The target is a TlpA family protein disulfide reductase from Myxococcales, or possibly one domain of it. The site is built mostly from loops, offering aromatic and greasy side chains, exposed backbone and a few charges, with a polar helix alongside.

Target sequence: MLRRRSLLHLATLLVLACGPSGGSTGPADGAGDAGGLDISLPNVDGELVTPTAESDQDVFVLAFWATWCQPCQQELTKMSGMYATRKERGLQIFAVSIDGPDTAAQVPTWVEREGYPFPVLLDRETQVLTRYNPRGDIPYYVVLDARGRVLKDHQGYMSGDMEELEAYLDSVLPSGS

Starting design, a 63-residue minibinder: EPEPKEPSRPVMRQYVRTRERLEDLERNGGSEEDREMYEMYAEQLEQKYNIEEAYEEYLRRRQ

Modelled complex:
């Protein structure tokens, strides 16, 4: 009993040494500190939200954006479609604004006008963004499992990127057929 | 008429990344859609913020 569990955990230590070359940049290695995502951010109504506690979903996307970032808004529009068809397959999306004090007041009006179908959170000091992307550039998204482990991330927005994300989500979500 | 704002550090970094993306698309043959899209993004930031002086200073520091 104890020997079996200990041996398995020792083997997982080798895996936890990020044996599978943890992505092209390696920021996923630092995400181990966020095991079981312990982040609380206000939504547009001022209510604190902890992404992994909000839902029993399997796969979470944090999409970082700002009201002054046109490529981010294009990305969120595409993500709205993905969410609509994958929400019942275990997908949750959070749009995380990094608008600072001079533009943060615009975020609620922006969200109402665009009609984003997922929750919008405010990361006014960019603390959450820089945890996942130390360069602090947007657009940026990170895909997490329910334990807060980073499954995939991506910097920027180019044609084809949302198709790649969509294919990835289909590979990790339960089949909805 | 509103004067362009001074770009914050995040906004300036976004602009630099936008310009780097454009240079890469020109060099490596990205799609015309992506080039037009990033030209528009750079222009929007340039219209909203006092970008050009900050960017010229950025380029001088790289030397």
């Amino acid at each position: 009993m104890l020997r079996r569990r200990s041996l398995l955990h020792l083997a997982t230590l080798l895996v936890l040494a990020c044996g599978p070359s943890g992505g092209s940049t390696g920021p996923a290695d630092g995400a181990g500190d966020a095991g079981g995502l312990d982040i609380s951010l206000p939504n547009v109504d001022g209510e604190l939200v902890t992404p992994t506690a909000e839902s029993d979903q399997d796969v979470f996307v944090l999409a970082f954006w700002a009201t002054w970032c046109q490529p981010c808004q294009q990305e969120l529009t595409k993500m709205s479609g993905m969410y609509a068809t994958r929400k019942e397959r275990g997908l949750q999306i959070f749009a995380v604004s990094i608008d600072g004090p001079d533009t943060a007041a615009q975020v609620p009006t922006w969200v109402e006008r665009e009609g984003y179908p997922f929750p919008v959170l405010l990361d006014r000091e960019t603390q959450v963004l820089t945890r996942y992307n130390p360069r602090g550039d947007i657009p940026y998204y990170v895909v997490l499992d329910a334990r807060g482990r980073v499954l995939k991330d991506h910097q920027g927005y180019m044609s084809g990127d949302m198709e790649e994300l969509e294919a990835y989500l289909d590979s990790v979500l339960p089949s909805g057929s | 008429e509103p004067e362009p704002k001074e770009p914050s550090r995040p906004v300036m970094r976004q602009y630099v990344r936008t310009r780097e993306r454009l240079e890469d698309l020109e060099r490596n043959g990205g799609s015309e859609e992506d080039r037009e899209m990033y030209e528009m993004y750079a222009e929007q930031l340039e219209q909203k913020y006092n970008i050009e002086e900050a960017y010229e200073e950025y380029l001088r520091r790289r030397q």

The binder's first helix meets the target's Trp68, Arg135, Asp137, Ile138 and Met158, while its second lies against Pro71 and the Tyr157–Ser159 loop. Below, residues numbered up to 63 are the binder's, and higher numbers are the target's.

Every structure here, and every verdict on whether binding rises, falls or holds, is computed rather than measured. Each candidate is built on, and compared with, the best design so far, called the baseline.

## Candidate 1: positions 14 and 24

With Gln14His and Asp24Ser, the design is predicted to bind far better. Gln14 rested against the target's Trp68 and Ile138, hydrogen bonding to the latter's backbone. His14 gives up Ile138 but lies across Trp68, Cys69 and Pro71, a largely nonpolar patch that plausibly suits a flat ring. The binder's Tyr41 also gains a hydrogen bond to Gln74. Position 24 has no lasting contact either way, so histidine is the likelier contributor, though it is not tested alone. Both edits enter the baseline.

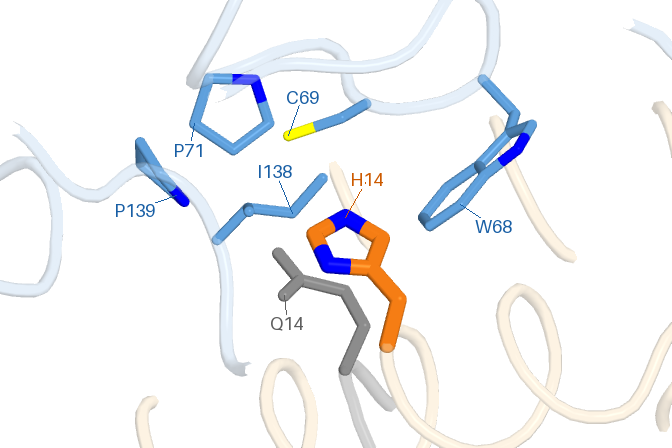
Gln14His, with the old side chain in gray, the new one in orange, and target residues including Trp68, Cys69, Pro71 and Ile138 in blue. Each close-up shows one of several predicted models, with close polar atoms joined by dashes; the text follows the consensus of the predictions, so the two can differ.

## Candidate 2: positions 10 and 34

Pro10Phe and Asp34Tyr together are expected to hurt badly. In the baseline, Pro10 leans on the target's Trp68, and Asp34 sits against Met158 while hydrogen bonding to Ser159's backbone and side chain. A long phenol is a poor copy of that short carboxylate. The variant has no reliable docked position, however, so its new contacts are unknown. The baseline stays.

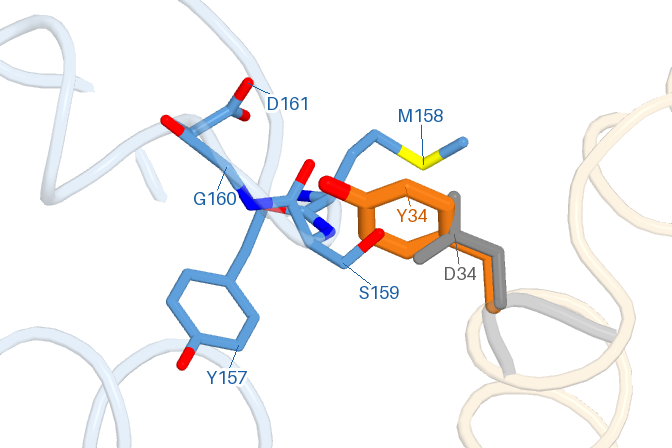
Asp34Tyr overlaid on the earlier pose, near the target's Tyr157, Met158 and Ser159.

## Candidate 3: positions 8, 34 and 49

Ser8Tyr, Asp34Trp and Tyr49Glu make the design much less likely to bind, by the model. No convincing complex emerges. Ser8 only grazed the target's Asp102, but the other edits remove real contacts: tryptophan cannot accept Asp34's hydrogen bonds from Ser159, and glutamate puts a charge where Tyr49 lay against Trp68. Either could matter, and nothing is kept.

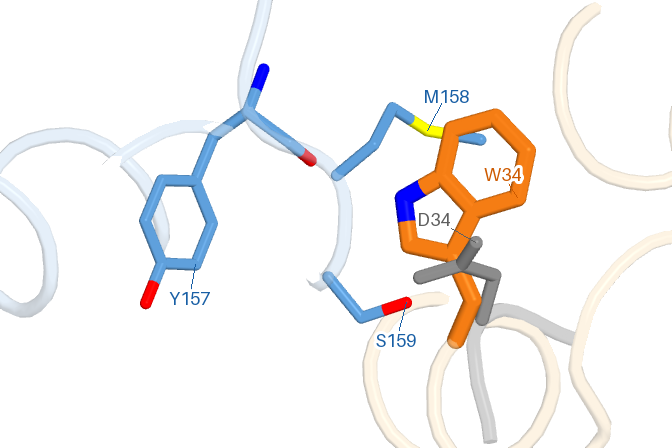
Asp34Trp superimposed on the earlier pose, beside the target's Tyr157, Met158 and Ser159.

## Candidate 4: positions 11, 21 and 34

After Val11Phe, Arg21Phe and Asp34Val, predicted affinity is far lower. The phenylalanines replace residues touching the target's Trp68 and Met158, surfaces that might seem to welcome aromatic rings. Valine, though, has no polar side-chain atoms to offer Ser159. With the binder's placement uncertain, crowding and lost hydrogen bonds both remain possible causes. The edits are dropped.

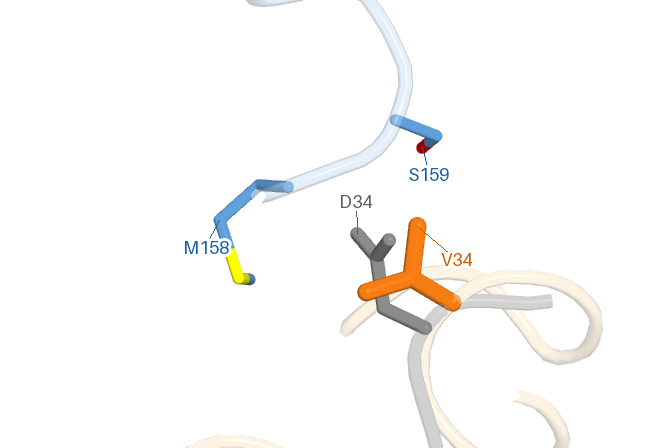
Asp34Val placed on the earlier pose, with the target's Met158 and Ser159.

## Candidate 5: positions 10, 21 and 34

The combination of Pro10Met, Arg21Val and Asp34Ala is predicted to bind much worse. Methionine replaces a compact ring beside the target's Trp68, valine shortens the reach toward Met158, and alanine removes the carboxylate facing Ser159. No trustworthy pose results, and the baseline stands. Since alanine is small, bulk at position 34 cannot be the whole explanation for these losses.

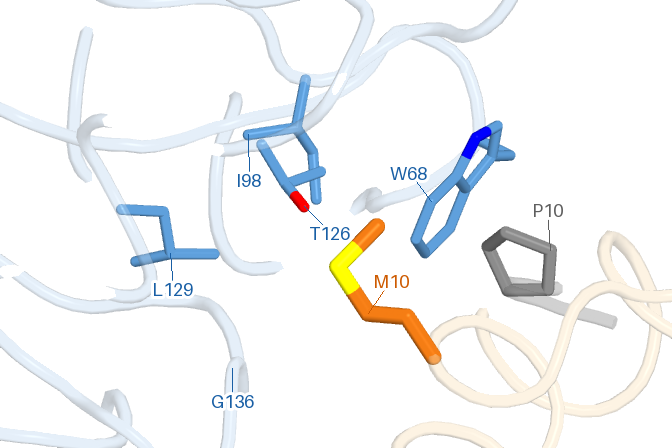
Pro10Met, with target residues including Trp68, Ile98 and Gly136.

## Candidate 6: positions 14, 17 and 38

His14Ile, Arg17Tyr and Tyr38Ala are expected to hurt severely. They remove the ring lying on the target's Trp68, Cys69 and Pro71, the charge pairing with Asp137, and the hydroxyl bonding to Tyr157's backbone. The model cannot place this binder with confidence, and with so much changed, no single edit can be blamed. None is retained.

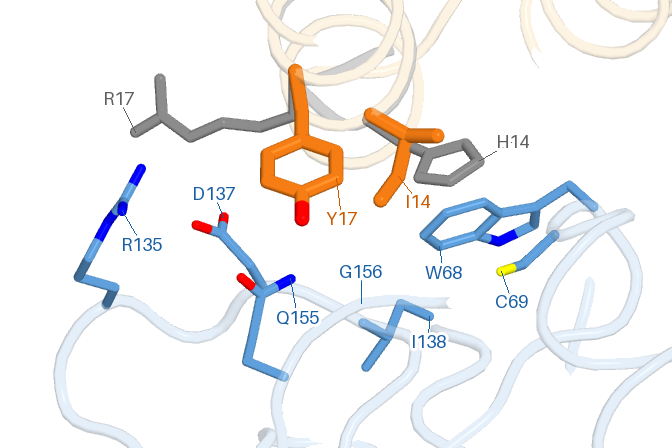
His14Ile and Arg17Tyr overlaid on the earlier pose, near the target's Trp68, Cys69, Arg135 and Asp137.

## Candidate 7: positions 14, 21 and 45

With His14Tyr, Arg21Lys and Leu45Lys, binding is far less likely, by the model. Tyrosine keeps a ring at position 14, but may be too long for the space by the target's Cys69 and Pro71. Lysine preserves position 21's charge near Met158, while adding one where Leu45 brushed Trp68. Without a dependable pose, these are only suspects. The baseline is unchanged.

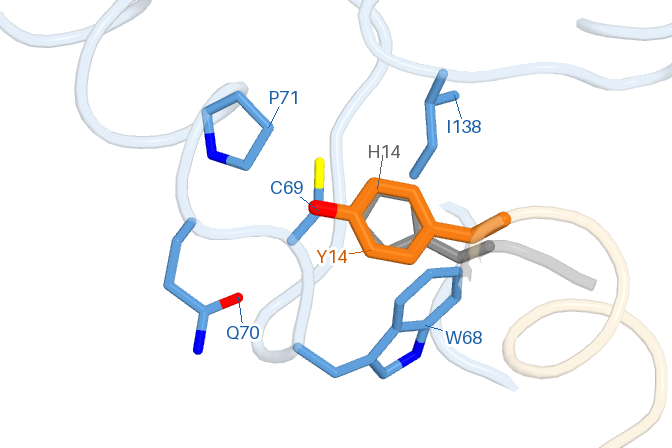
His14Tyr beside the target's Trp68, Cys69, Gln70, Pro71 and Ile138.

## Candidate 8: positions 25, 37 and 49

Predicted affinity is much lower for Leu25Val, Met37Phe and Tyr49Val. Val25 still reaches the target's Met158, but Val49 loses Trp68. Where Met37 lay on Tyr157 and Met158, Phe37 meets Gln70, Pro71 and Gln74 instead. His14 also loses Cys69 and Pro71, so the rigid new ring may be disturbing the fit. Fresh hydrogen bonds, from Ser31 to Ser159 and Tyr41 to Trp68's backbone, apparently do not compensate. The candidate is set aside.

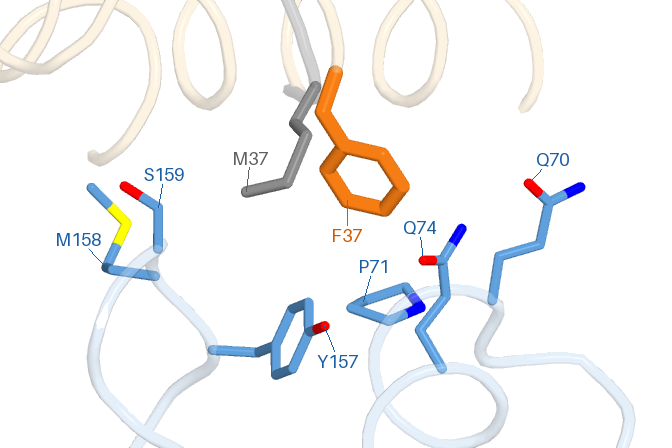
Met37Phe among target residues including Gln70, Pro71, Gln74 and Tyr157.

## Candidate 9: positions 17 and 38

Arg17Glu with Tyr38Pro is predicted to bind far worse. The binder adopts a different pose. Reversing position 17's charge ends the salt bridge to the target's Asp137, and Glu17 finds no stable partner. Pro38 loses Tyr157 and Met158 and only skims Gln70; proline may also distort the second helix. Neither edit survives.

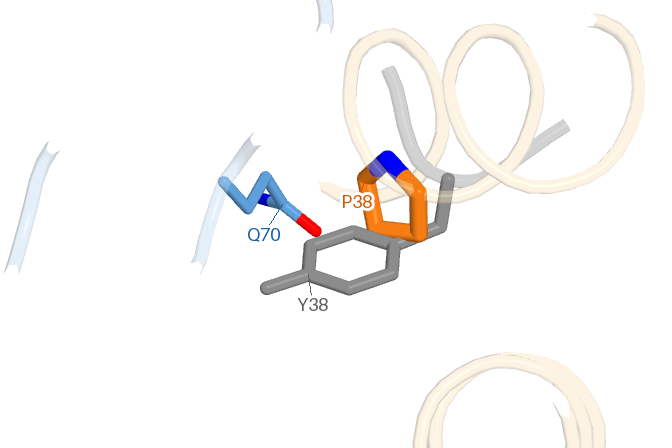
Tyr38Pro near the target's Gln70, with the old binder superimposed on the new pose.

## Candidate 10: positions 21, 34 and 45

Arg21Met, Asp34Gly and Leu45Ser are expected to hurt greatly. Methionine is a reasonable neighbor for the target's Met158, but glycine leaves no side chain for Ser159 and tends to loosen helices. Serine removes a greasy group near Trp68. No credible pose is available to separate these effects, and the baseline holds.

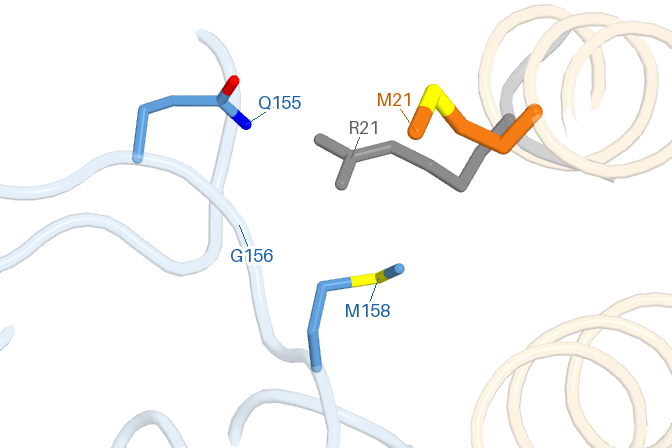
Arg21Met laid over the earlier pose, by the target's Gln155, Gly156 and Met158.

## Candidate 11: positions 25, 40 and 41

Leu25Phe, Met40Gln and Tyr41Ser give a design that is predicted to bind better. Phe25 keeps the contact with the target's Met158, now with an aromatic face against the sulfur-containing chain. Met40 hardly reached Gln74, whereas Gln40 rests against Gln70 and hydrogen bonds to it. Ser41 surrenders tyrosine's contacts with Pro71 and Gln74, but its backbone bonds to Gln70 too.

A smaller residue here may let the helix settle against that polar side chain. His14 also gains a hydrogen bond to Ile138's backbone. The edits cannot be credited separately, and all three join the baseline.

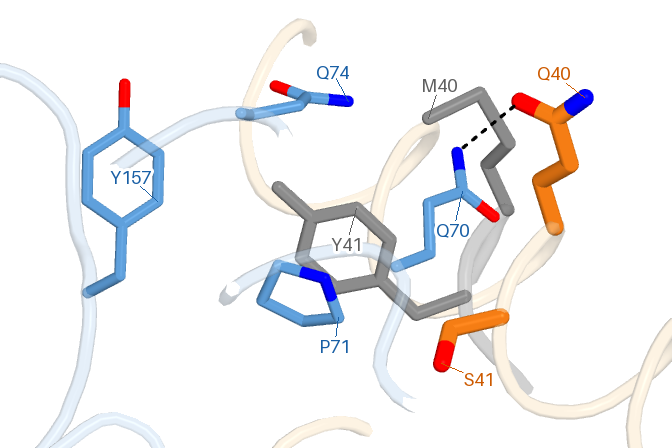
Tyr41Ser and Met40Gln with the target's Gln70, Pro71, Gln74 and Tyr157.

## Candidate 12: positions 40 and 45

Gln40Met and Leu45Trp leave predicted affinity far lower. Met40 still touches the target's Gln70 but loses the hydrogen bond. Trp45 looks productive, lying against Trp68 and bonding to its backbone. Yet His14 trades Cys69 and Pro71 for Asp137 and Ile138, suggesting that the large indole disrupts the existing fit. Both edits are discarded.

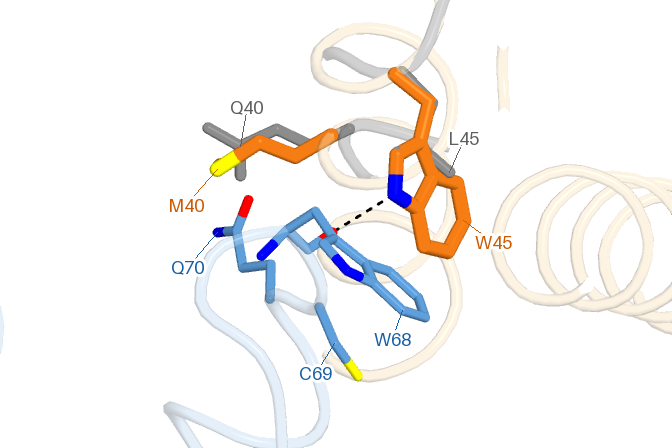
Gln40Met and Leu45Trp by the target's Trp68, Cys69 and Gln70.

## Candidate 13: positions 11 and 34

With Val11Phe and Asp34Tyr, the design is less likely to bind, by the model. Phe11 touches the target's Trp68, as valine did. Tyr34 spreads over Tyr157, Met158 and Ser159 but loses aspartate's hydrogen bonds, and Gln44's bond to Gln70 also disappears. Broader packing seems a poor exchange for those polar links, so the baseline stays.

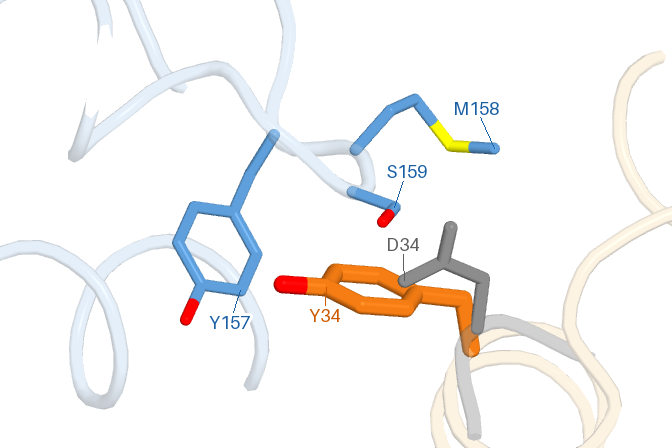
Asp34Tyr against the target's Tyr157, Met158 and Ser159.

## Candidate 14: positions 40 and 48

Gln40Arg and Lys48Gln leave predicted affinity about the same. Arg40 only grazes the target's Gln70 and Gln74, and neither it nor Gln44 hydrogen bonds to Gln70 now. Position 48 remains marginal, brushing Trp68 instead of Gln106. A new bond from Lys5 to Asp102's backbone might offset the losses, or the Gln70 bonds may simply be dispensable. The edits are not adopted.

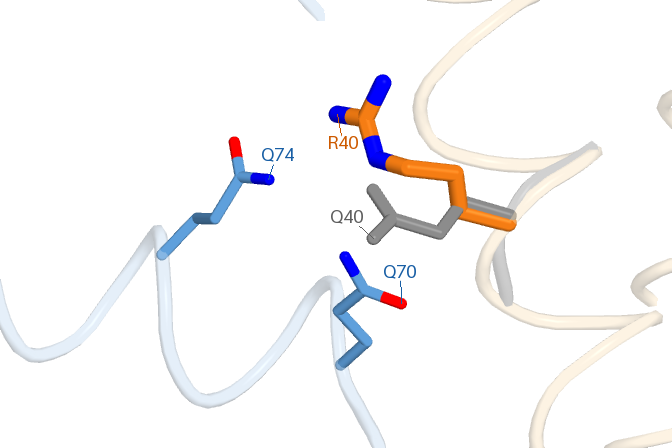
Gln40Arg near the target's Gln70 and Gln74.

## Candidate 15: positions 21, 33 and 34

Arg21Lys, Glu33Arg and Asp34Tyr are expected to hurt. Lys21 sits on the target's Met158, which arginine only skimmed. Arg33, however, brings a positive charge close to Lys78, and Tyr34 again covers the loop without hydrogen bonding to Ser159. Repulsion and the missing bonds could both contribute. The baseline is retained.

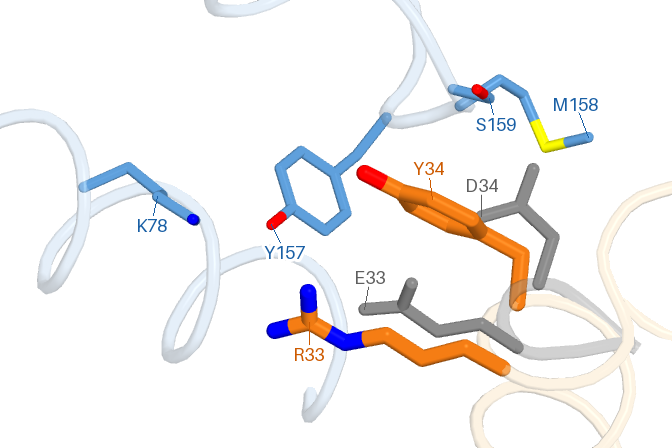
Asp34Tyr and Glu33Arg with the target's Lys78, Tyr157, Met158 and Ser159.

## Candidate 16: positions 34 and 45

The pair Asp34Gln and Leu45Phe is predicted to bind much worse. Glutamine can hydrogen bond, but is longer than aspartate and uncharged, so it may suit the target's Ser159 poorly. Phenylalanine adds bulk near Trp68. The model settles on no reliable arrangement, leaving the cause open, and neither edit is kept.

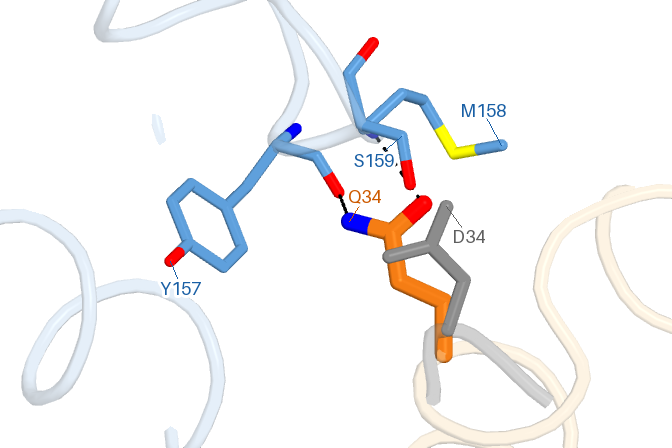
Asp34Gln beside the target's Tyr157, Met158 and Ser159.

## Candidate 17: positions 17, 21 and 33

Arg17Gln, Arg21Thr and Glu33Ser are expected neither to help nor to hurt. The pose shifts, and Gln17 touches the target's Asp137 without a salt bridge. It also removes a positive charge near Arg135, which may balance that loss. Thr21 and Ser33 remain peripheral, just reaching Met158 and Ser159 respectively. The baseline carries on unchanged.

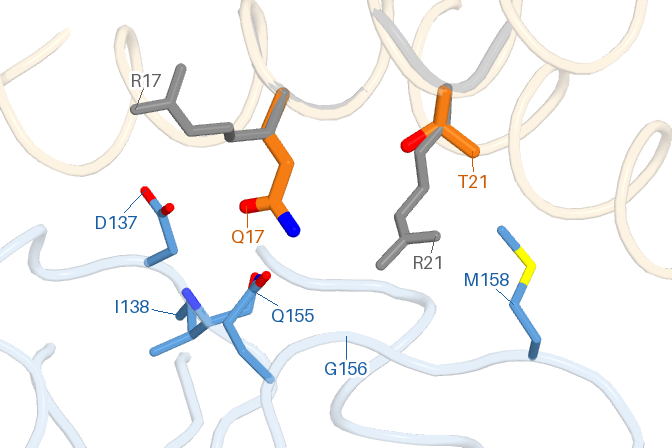
Arg17Gln and Arg21Thr near the target's Asp137, Ile138 and Met158, with the old binder superimposed on the new pose.

## Candidate 18: positions 14 and 37

With His14Gln and Met37Leu, the design is about as likely to bind, by the model. Gln14 keeps the target's Trp68 but loses Cys69, Pro71 and the bond to Ile138. Leu37 preserves methionine's contacts with Pro71, Gln74 and Tyr157 and adds Gln70, while Arg13 gains a salt bridge to Asp137. These gains may cover the loss, or histidine may matter less than candidate 1 suggested. The edits are not carried forward.

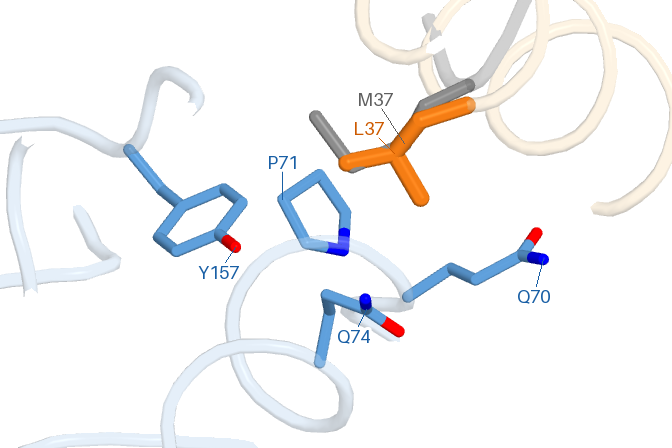
Met37Leu against the target's Gln70, Pro71, Gln74 and Tyr157.

## What this target wants

The best design overall is candidate 11, carrying Gln14His, Asp24Ser, Leu25Phe, Met40Gln and Tyr41Ser. It is predicted to bind far better than the start, with a confidently modelled interface.

Final sequence: EPEPKEPSRPVMRHYVRTRERLESFERNGGSEEDREMYEQSAEQLEQKYNIEEAYEEYLRRRQ

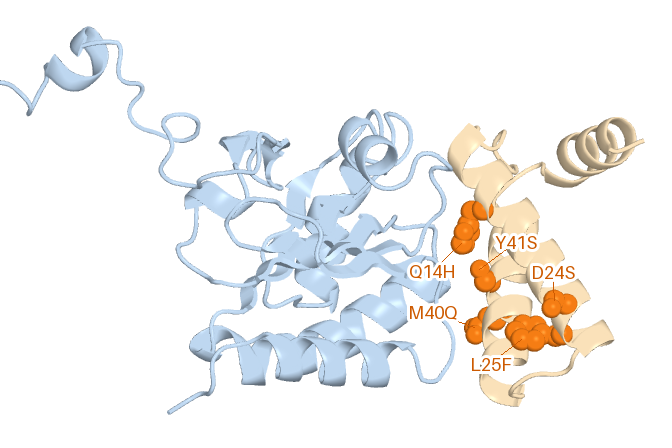
The final complex, with the target in pale blue, the binder in pale orange, and side chains that differ from the start as orange spheres.

On the binder's first helix, the predictions favor compact Pro10 and Val11 against the target's Trp68, His14 across Trp68, Cys69 and Pro71, and a sizeable hydrophobe such as Phe25 on Met158. Arg13 and Arg17 face Asp137, although glutamine is tolerated at 17, as it is at 14, alongside other edits.

On the second helix, the most consistent preference is Asp34, a short hydrogen-bond acceptor for Ser159. Every candidate replacing it is predicted to bind worse, though each carries other edits too. The predictions also favor methionine or leucine at 37, Tyr38 bonding to Tyr157's backbone, and a polar residue at 40 with a small one at 41, facing Gln70.

They disfavor combinations that reverse the charge at 17, put a positive charge near the target's Lys78, or replace Tyr38, Leu45 or Tyr49. Extra aromatic bulk at 34, 37 or 45 also fares poorly: on this surface, new packing appears to be worth little when it displaces contacts that already fit.